The target is a PadR family transcriptional regulator from Lactobacillus, possibly a single domain of it: MAIQIQTRLLEGTVLAFINQEDLYGYALTQQVQAVFNISESTIYPVLRRLKKEKYLVTYDEPFQGRNRRYYKITKAGKVELQIINAEWNEFKTKVDQVYRKKVNY

The starting binder is a nanobody (VHH) of 118 residues: EVQLVESGGGLVQPGGSLTLSCAASGSIPSINLWAWYRQAPGKKRELVAGILTSGTTVYADSVKGRFTISRDNAKNSVYLQMNSLRAEDTAVYYCAVRGILVSEYEHWGQGTLVTVSS

Predicted complex (target, then binder):
């Protein structure tokens, strides 16, 4: 059974892509799916939660007679991304230490 | 249940310094993050600084280089050293903790007032 991305890390992934540039939902989904094998049905609830928590805001931009909804990271979202990154590095360090001591040789 | 008690707030002149303290007591959960938030009149509460179990710190851009978060695990306490204070730093400062478990997510203190004024 392969390791699956945990929801907290998916939140960080979404924030990281949007921190690089504002993205509309489909473009973000394409970028996430280029890295992880996950569905739109998993990604959109994350976007909804990050907006509810005010880590993201949205704005609409006209495109071909319709509005395209972009996501933009907030100042709070940027700090939250820093926290998620630090949490990941701590977790990774602990796993690496166990594996180095128990799996080597 | 965890209780958080902030102290160290007060009136200080621009350019001055102040140290906030927060002590945790009661049923202290496995804490993932200690944080300081602030809320100025008419504004939303914002995260100012945080320190993870690893000792890794995070800061809002508005306070980087002026504020330093630290902790003392033996005293179950966290501190915020505030230097080069400005009028815009005037706010009620809240200590908060995020537990490792989702059900213990974010517990808050009652706050301590910091006023930066001539």
């Amino acid at each position: 059974m392969a390791i699956q991305i945990q929801t907290r890390l998916l939140e960080g992934t979404v924030l990281a892509f949007i921190n690089q540039e504002d993205l509309y939902g489909y473009a973000l989904t394409q970028q996430v799916q280029a890295v992880f094998n996950i569905s739109e049905s998993t990604i959109y609830p994350v976007l909804r939660r990050l907006k509810k928590e005010k880590y993201l805001v949205t704005y609409d931009e006209p495109f071909q007679g319709r509005n395209r909804r972009y996501y933009k990271i907030t100042k709070a979202g940027k700090v939250e991304l820093q926290i998620i990154n630090a949490e990941w590095n701590e977790f990774k360090t602990k796993v690496d230490q166990v594996y180095r001591k128990k799996v080597n040789y | 249940e965890v209780q958080l008690v902030e102290s160290g707030g007060g009136l200080v002149q621009p350019g001055g310094s102040l140290t906030l303290s927060c002590a945790a007591s009661g049923s202290i959960p496995s804490i993932n993050l200690w944080a300081w938030y602030r809320q100025a009149p008419g504004k939303k509460r914002e995260l100012v600084a945080g320190i993870l179990t690893s000792g890794t710190t995070v800061y809002a851009d508005s306070v980087k280089g002026r504020f330093t978060i630290s902790r003392d695990n033996a005293k179950n306490s966290v501190y915020l050293q505030m230097n080069s204070l400005r009028a815009e730093d005037t706010a009620v400062y809240y200590c908060a903790v995020r537990g490792i478990l989702v059900s213990e997510y974010e517990h808050w203190g009652q706050g301590t007032l910091v006023t930066v004024s001539s």

The site is mainly helical. On the target, nonpolar Val79, Ile83 and Ala86 lie among polar Gln82 and acidic Glu80, Glu87 and Glu90, with Arg8 nearby. The nanobody meets this surface with its three binding loops, CDR1 to CDR3, and its framework residue Leu47. Numbering runs sequentially along each chain and follows no antibody scheme.

All structures and binding effects here are computed, and none has been measured. Each mutant is compared with the parent sequence, meaning the best design up to that point, initially the starting binder.

The first mutant has tryptophan in place of Val58 in CDR2 and lysine in place of Arg98 in CDR3. The valine rests against the target's Gln82 and Ile83, while the arginine forms a salt bridge with target Glu80 and lies near the like charge of target Arg8. The pair is expected to hurt binding severely, and no reliable pose emerges. Tryptophan may be too bulky here, but its effect cannot be separated from that of the lysine.

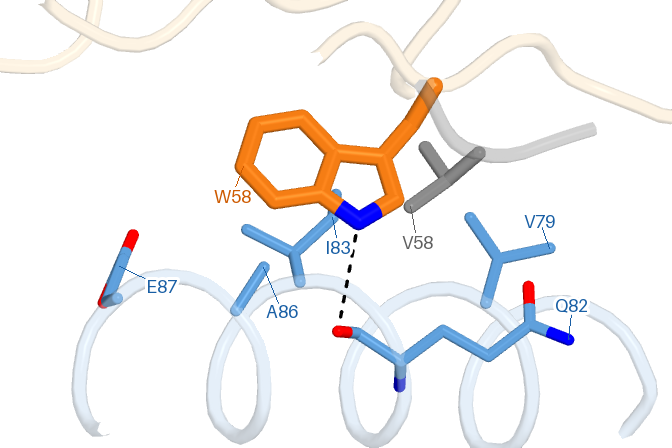
Tryptophan (orange) in place of Val58 (gray), with target residues including Gln82, Ile83 and Ala86 in blue. Dashes in these pictures mark polar contacts in a single prediction; some don't hold up in repeat predictions, and the text doesn't count them.

Two neighboring CDR2 edits put serine in place of Thr53 and histidine in place of Ser54. The threonine only grazes target Glu90, whereas Ser54 sits against it. Together they are expected to hurt greatly, leaving the nanobody's placement uncertain. A ring may fit poorly where a small serine was, though either edit could be responsible.

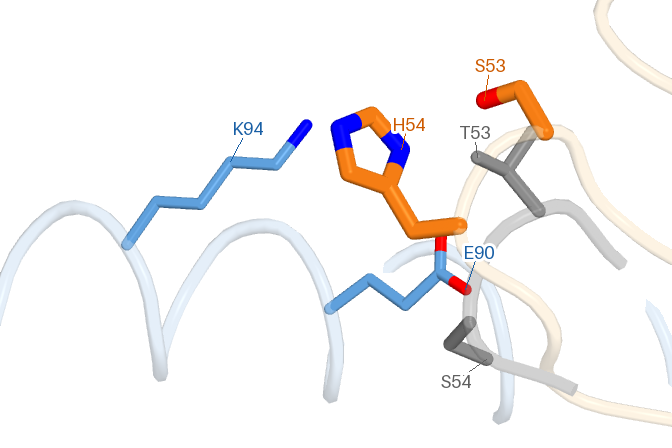
Serine in place of Thr53 and histidine in place of Ser54, near target Glu90 and Lys94.

Tyrosine in place of Asn32 in CDR1 is combined with methionine in place of Thr56 in CDR2. The asparagine hydrogen-bonds to target Glu87, and the threonine contacts target Ala86. This combination is expected to hurt badly, and the complex cannot be modelled with confidence. Both side chains grow, so crowding is one possible cause.

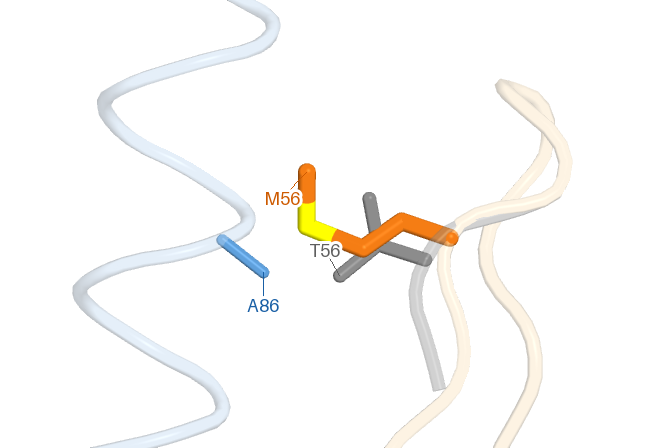
Methionine in place of Thr56, beside target Ala86.

Another mutant carries asparagine in place of Thr53, at the fringe of target Glu90, and threonine in place of Arg98, the partner of target Glu80. The edits are expected to hurt a great deal. No dependable structure shows why, but a short, neutral threonine cannot make the arginine's salt bridge, which may contribute.

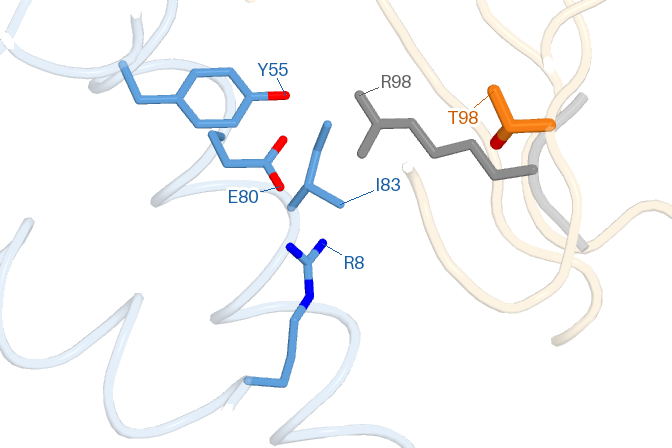
Threonine in place of Arg98, with target Arg8, Tyr55, Glu80 and Ile83.

In CDR2, Leu52 lies against the target's Ala86 and Glu87, and Ser54 against its Glu90. Tryptophan in place of Leu52, together with alanine in place of Ser54, is expected to hurt severely. The mutant has no convincing pose. The large indole may not fit against the helix, although the missing serine hydroxyl could also matter.

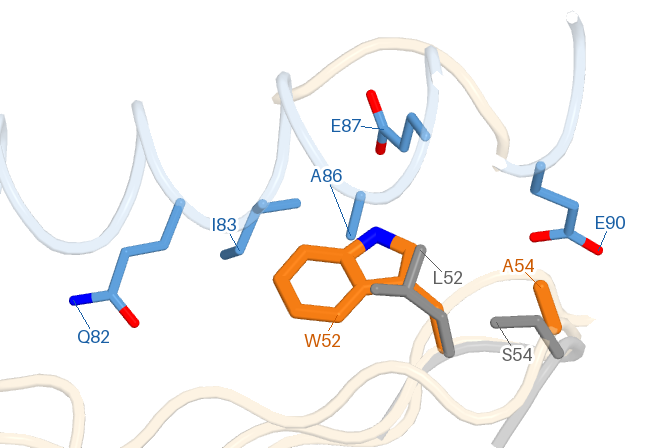
Tryptophan in place of Leu52 and alanine in place of Ser54, laid onto the parent's pose near target Ala86, Glu87 and Glu90.

A single edit puts glutamine in place of Val58, the residue that covers target Gln82 and Ile83. Even alone it is expected to hurt greatly, and the binding geometry becomes uncertain. Glutamine is longer and more polar than valine, which suggests that this patch prefers a compact hydrocarbon side chain.

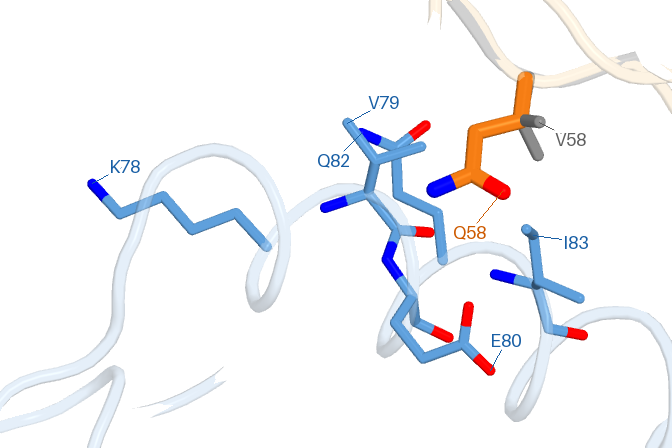
Glutamine in place of Val58, superposed on the parent's pose near target Val79, Gln82 and Ile83.

Aspartate in place of Val58 is paired with lysine in place of Arg98, altering the contacts with target Gln82 and Ile83 and the bridge to target Glu80. The expected harm is large, with no trustworthy model of the complex. Burying a carboxylate against isoleucine would be costly, in keeping with the glutamine result, but the lysine's share is unknown.

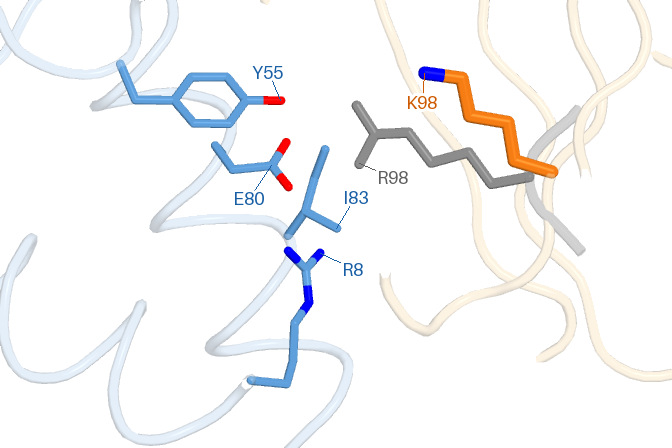
Lysine in place of Arg98, laid onto the parent's pose near target Arg8 and Glu80.

Next come arginine in place of Asn32 and tryptophan in place of Leu52. Both original residues touch target Glu87, and the leucine also meets target Ala86. These edits are expected to hurt badly, and no clear pose results. Arginine might seem suited to an acidic surface, but the added bulk at the two positions may outweigh any attraction.

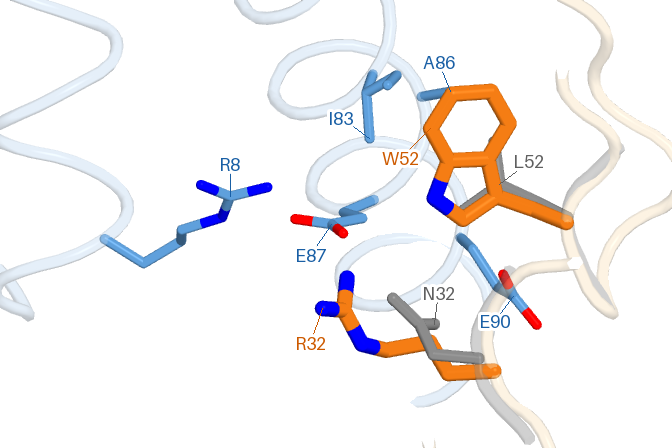
Arginine in place of Asn32 and tryptophan in place of Leu52, overlaid on the parent's pose near target Arg8, Ala86 and Glu87.

Tyrosine in place of Asn32 now appears alone, removing the amide that hydrogen-bonds to target Glu87. It is expected to hurt severely and yields no reliable pose. The tyrosine therefore does damage without the earlier methionine, perhaps because its ring needs more room than this position offers.

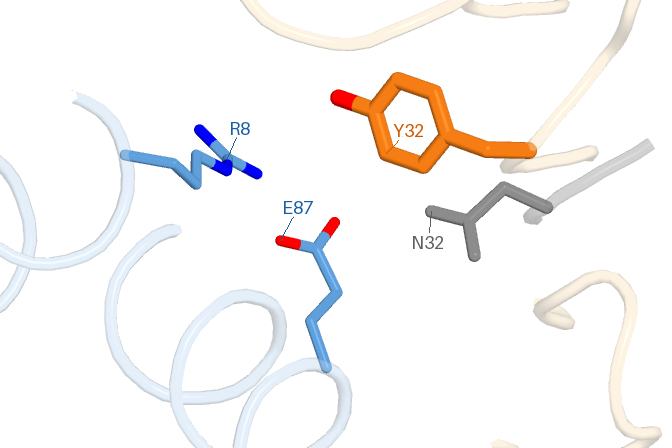
Tyrosine in place of Asn32, with target Arg8 and Glu87.

Serine in place of Thr56 keeps a hydroxyl but removes a methyl group from the residue touching target Ala86. The edit is expected to hurt, though less than the preceding ones. Poorer packing against the alanine is a possible reason, but the pose is too uncertain to confirm it.

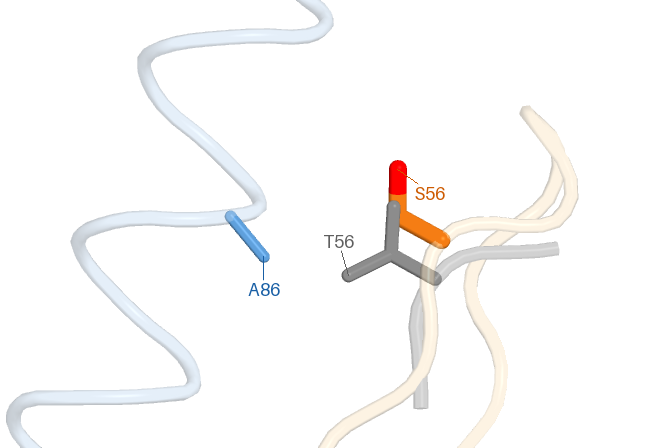
Serine in place of Thr56, beside target Ala86.

In CDR3, Tyr105 makes only glancing contact with target Glu80. Arginine in place of Tyr105 is expected to hurt, and the nanobody has no well-defined placement. A positive charge near a glutamate is thus no assurance of a gain, and the tyrosine's slight contact does not explain the loss.

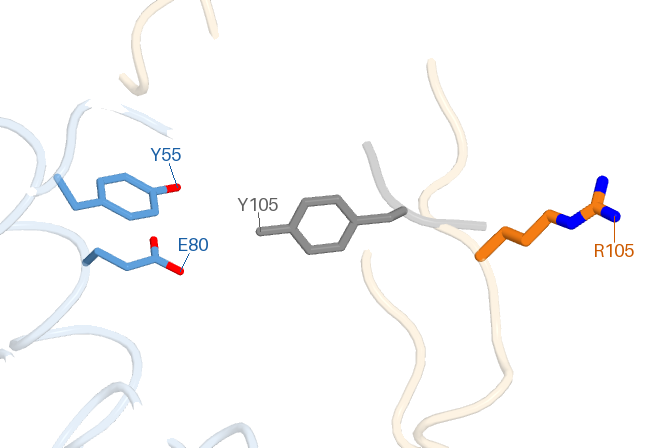
Arginine in place of Tyr105, near target Tyr55 and Glu80.

Methionine in place of Trp34, a CDR1 residue with no lasting target contact, accompanies phenylalanine in place of Tyr105, which brushes target Glu80. The pair is expected to hurt, again without a dependable pose. Target contacts offer little explanation, although either aromatic residue might support the shape of the nanobody's own loops.

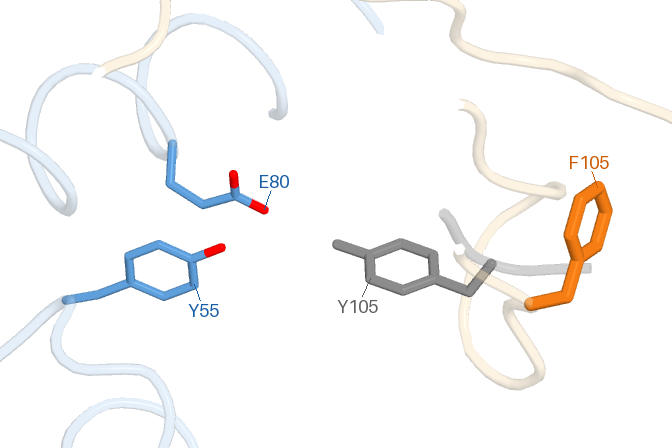
Phenylalanine in place of Tyr105, near target Tyr55 and Glu80.

Two CDR2 edits put valine in place of Leu52 and alanine in place of Thr57. The leucine lies against target Ala86 and Glu87, while the threonine has no consistent partner on the target. The pair is expected to help, and both edits enter the parent sequence.

Val52 touches target Ala86, Glu87 and now Glu90, while Ala57 still makes no steady contact. The pose shifts, so that the nanobody's Leu47 meets target Ile83, its Arg98 forms a salt bridge with target Glu87, and its Ile100 reaches target Phe91. In exchange, Asn32 loses its hydrogen bond to target Glu87, and Ser54 and Thr56 lose their packing against target Glu90 and Ala86, respectively. The shorter valine may let the helix settle differently, but neither edit can be credited alone.

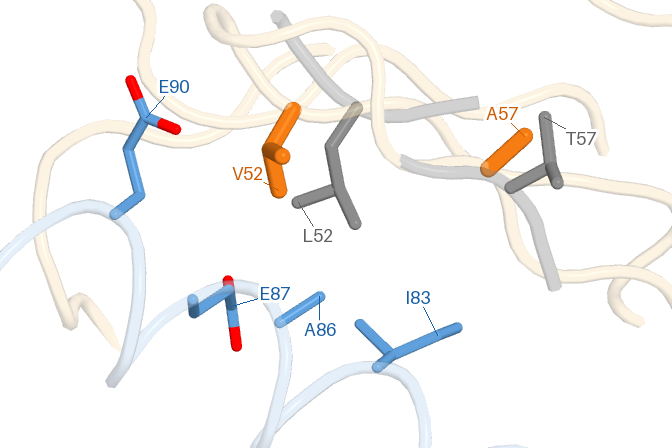
Valine in place of Leu52 and alanine in place of Thr57, with target Ile83, Ala86, Glu87 and Glu90.

The new parent sequence receives asparagine in place of Val52 and histidine in place of Val102. The former valine contacts target Ala86, Glu87 and Glu90, and the latter, in CDR3, skims target Gln6 and Arg8. The edits are expected to hurt greatly, and no credible pose remains. An amide may be a poor substitute for nonpolar packing at position 52, though the histidine could contribute.

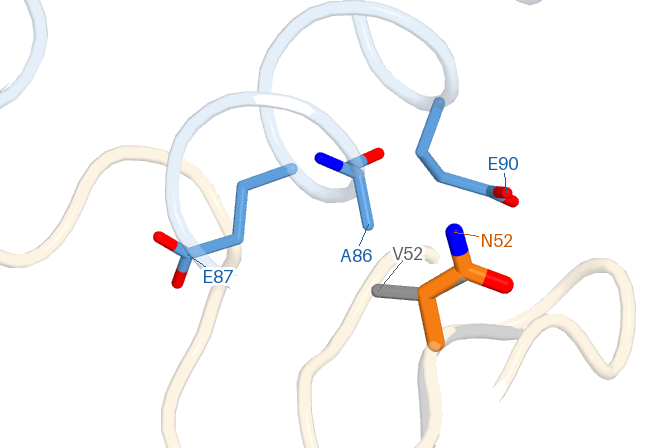
Asparagine in place of Val52, laid onto the parent's pose near target Ala86, Glu87 and Glu90.

Isoleucine in place of Thr53 changes a residue that only just reaches target Glu90. It is expected to hurt severely, leaving the complex poorly defined. So light a contact does not account for this. Since the mutants with serine or asparagine here also fare badly, albeit with second edits, threonine may have a role in shaping CDR2.

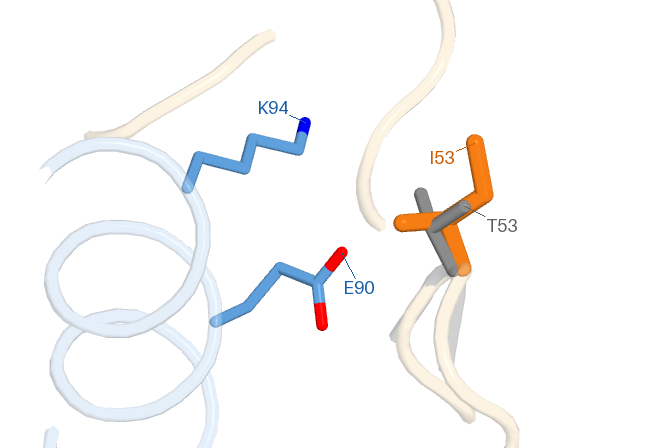
Isoleucine in place of Thr53, near target Glu90 and Lys94.

With histidine in place of Val52, the side chain facing target Ala86, Glu87 and Glu90 is changed on its own. The edit is expected to hurt badly and gives no secure pose. Taken with the tryptophan and asparagine mutants, it suggests that this position needs a side chain both small and nonpolar.

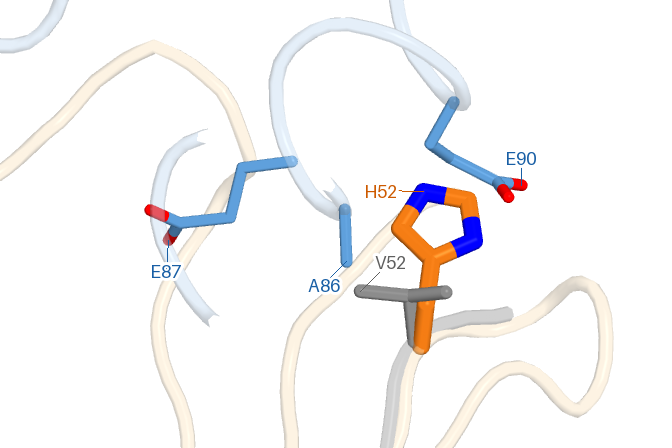
Histidine in place of Val52, superposed on the parent's pose near target Ala86, Glu87 and Glu90.

Threonine in place of Val58 exchanges a methyl for a hydroxyl in the residue resting on target Gln82 and Ile83. This edit is expected to hurt greatly, although the threonine still touches both partners. Because the shape hardly changes, polarity is the likely cause: a hydroxyl that gives up water without gaining a hydrogen bond is costly. The glutamine and aspartate mutants fit the same reading.

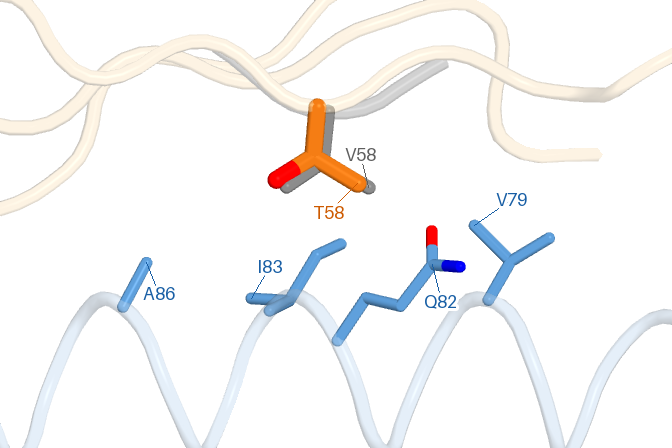
Threonine in place of Val58, with target Val79, Gln82, Ile83 and Ala86.

In CDR1, Ile31 has no persistent contact with the target. Leucine in place of Ile31 is expected to help, and it is carried into the parent sequence. The leucine lies against target Glu90 and Lys94. In CDR3, Ile100 gains contacts with target Glu87 and Glu90, and Leu101 gains a backbone hydrogen bond to target Glu87. Leucine branches farther from the backbone than isoleucine, which may let it reach the hydrocarbon stems of the target's charged side chains.

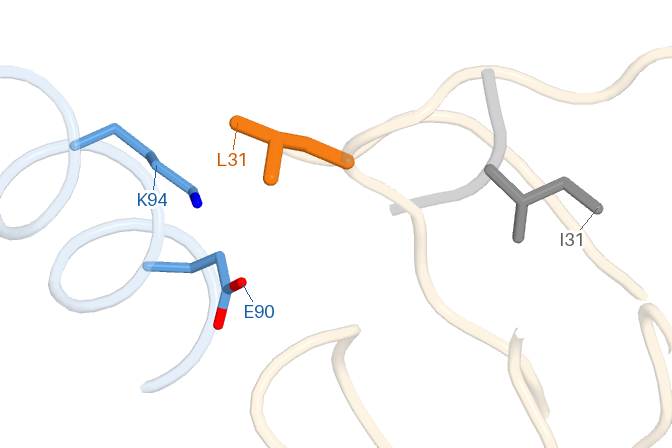
Leucine in place of Ile31 near target Glu90 and Lys94, with the earlier binder laid onto the new pose.

Tyrosine in place of Ile100 alters the CDR3 residue nestled against target Glu87, Glu90 and Phe91. It is expected to hurt, and the parent sequence stands. The tyrosine keeps both glutamate contacts and hydrogen-bonds to Glu90, which also gains a backbone hydrogen bond with the nanobody's Thr53. However, the ring does not pack against Phe91, the nanobody's Leu31 loses its packing against Glu90, and its Val52 and Leu101 lose theirs against Glu87. The added hydrogen bonds apparently fail to repay the looser fit.

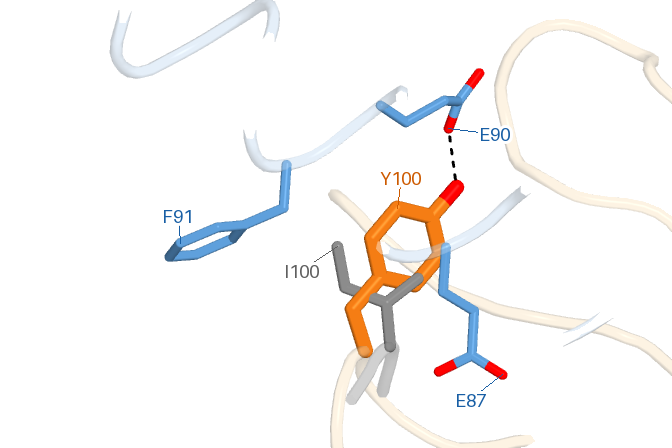
Tyrosine in place of Ile100, with target Glu87, Glu90 and Phe91.

The best design overall has leucine in place of Ile31, valine in place of Leu52 and alanine in place of Thr57. Together these edits are expected to help greatly relative to the start, and the interface is predicted with moderate confidence.

Its sequence is: EVQLVESGGGLVQPGGSLTLSCAASGSIPSLNLWAWYRQAPGKKRELVAGIVTSGTAVYADSVKGRFTISRDNAKNSVYLQMNSLRAEDTAVYYCAVRGILVSEYEHWGQGTLVTVSS

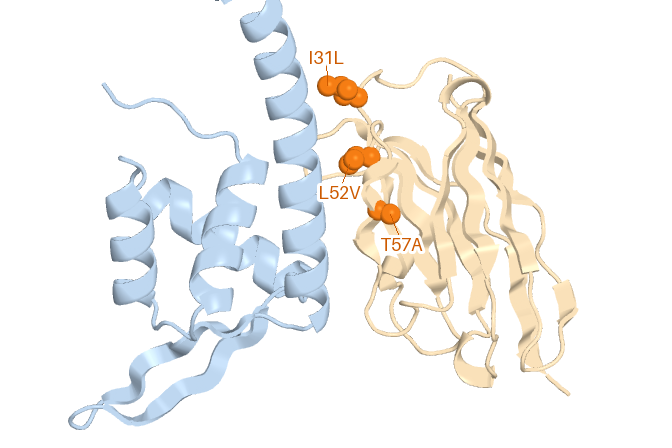
The whole final complex, with the target pale blue, the nanobody pale orange and the side chains that differ from the start as orange spheres.

Against this target, the predictions favor aliphatic side chains fitted closely along the helix. The binder's Leu33, Leu47 and Val58 gather around target Ile83, and its Val52 covers target Ala86 and the neighboring glutamates. Farther along, its Leu31 meets target Glu90 and Lys94, and its Ile100 and Leu101 share target Phe91, with Leu101 also touching target Leu9.

Polar contacts complete the modelled interface. The binder's Arg98 pairs with target Glu87, despite the nearby target Arg8, and its Glu104 pairs with target Arg49. Its Ser54 hydrogen-bonds to target Glu90 and its Ser103 to target Glu11 and Arg49, while Leu101 makes backbone hydrogen bonds with target Gln6 and Glu87. No single edit establishes the worth of any of these.

The clearest predicted preferences in the binder are for compact, nonpolar valine at positions 52 and 58, leucine at 31, threonine at 53 and isoleucine over tyrosine at 100. The predictions argue against polar or bulky residues at 52 and 58, against a large side chain at 32, at least in the starting pose, and against adding hydrogen bonds at the expense of close packing.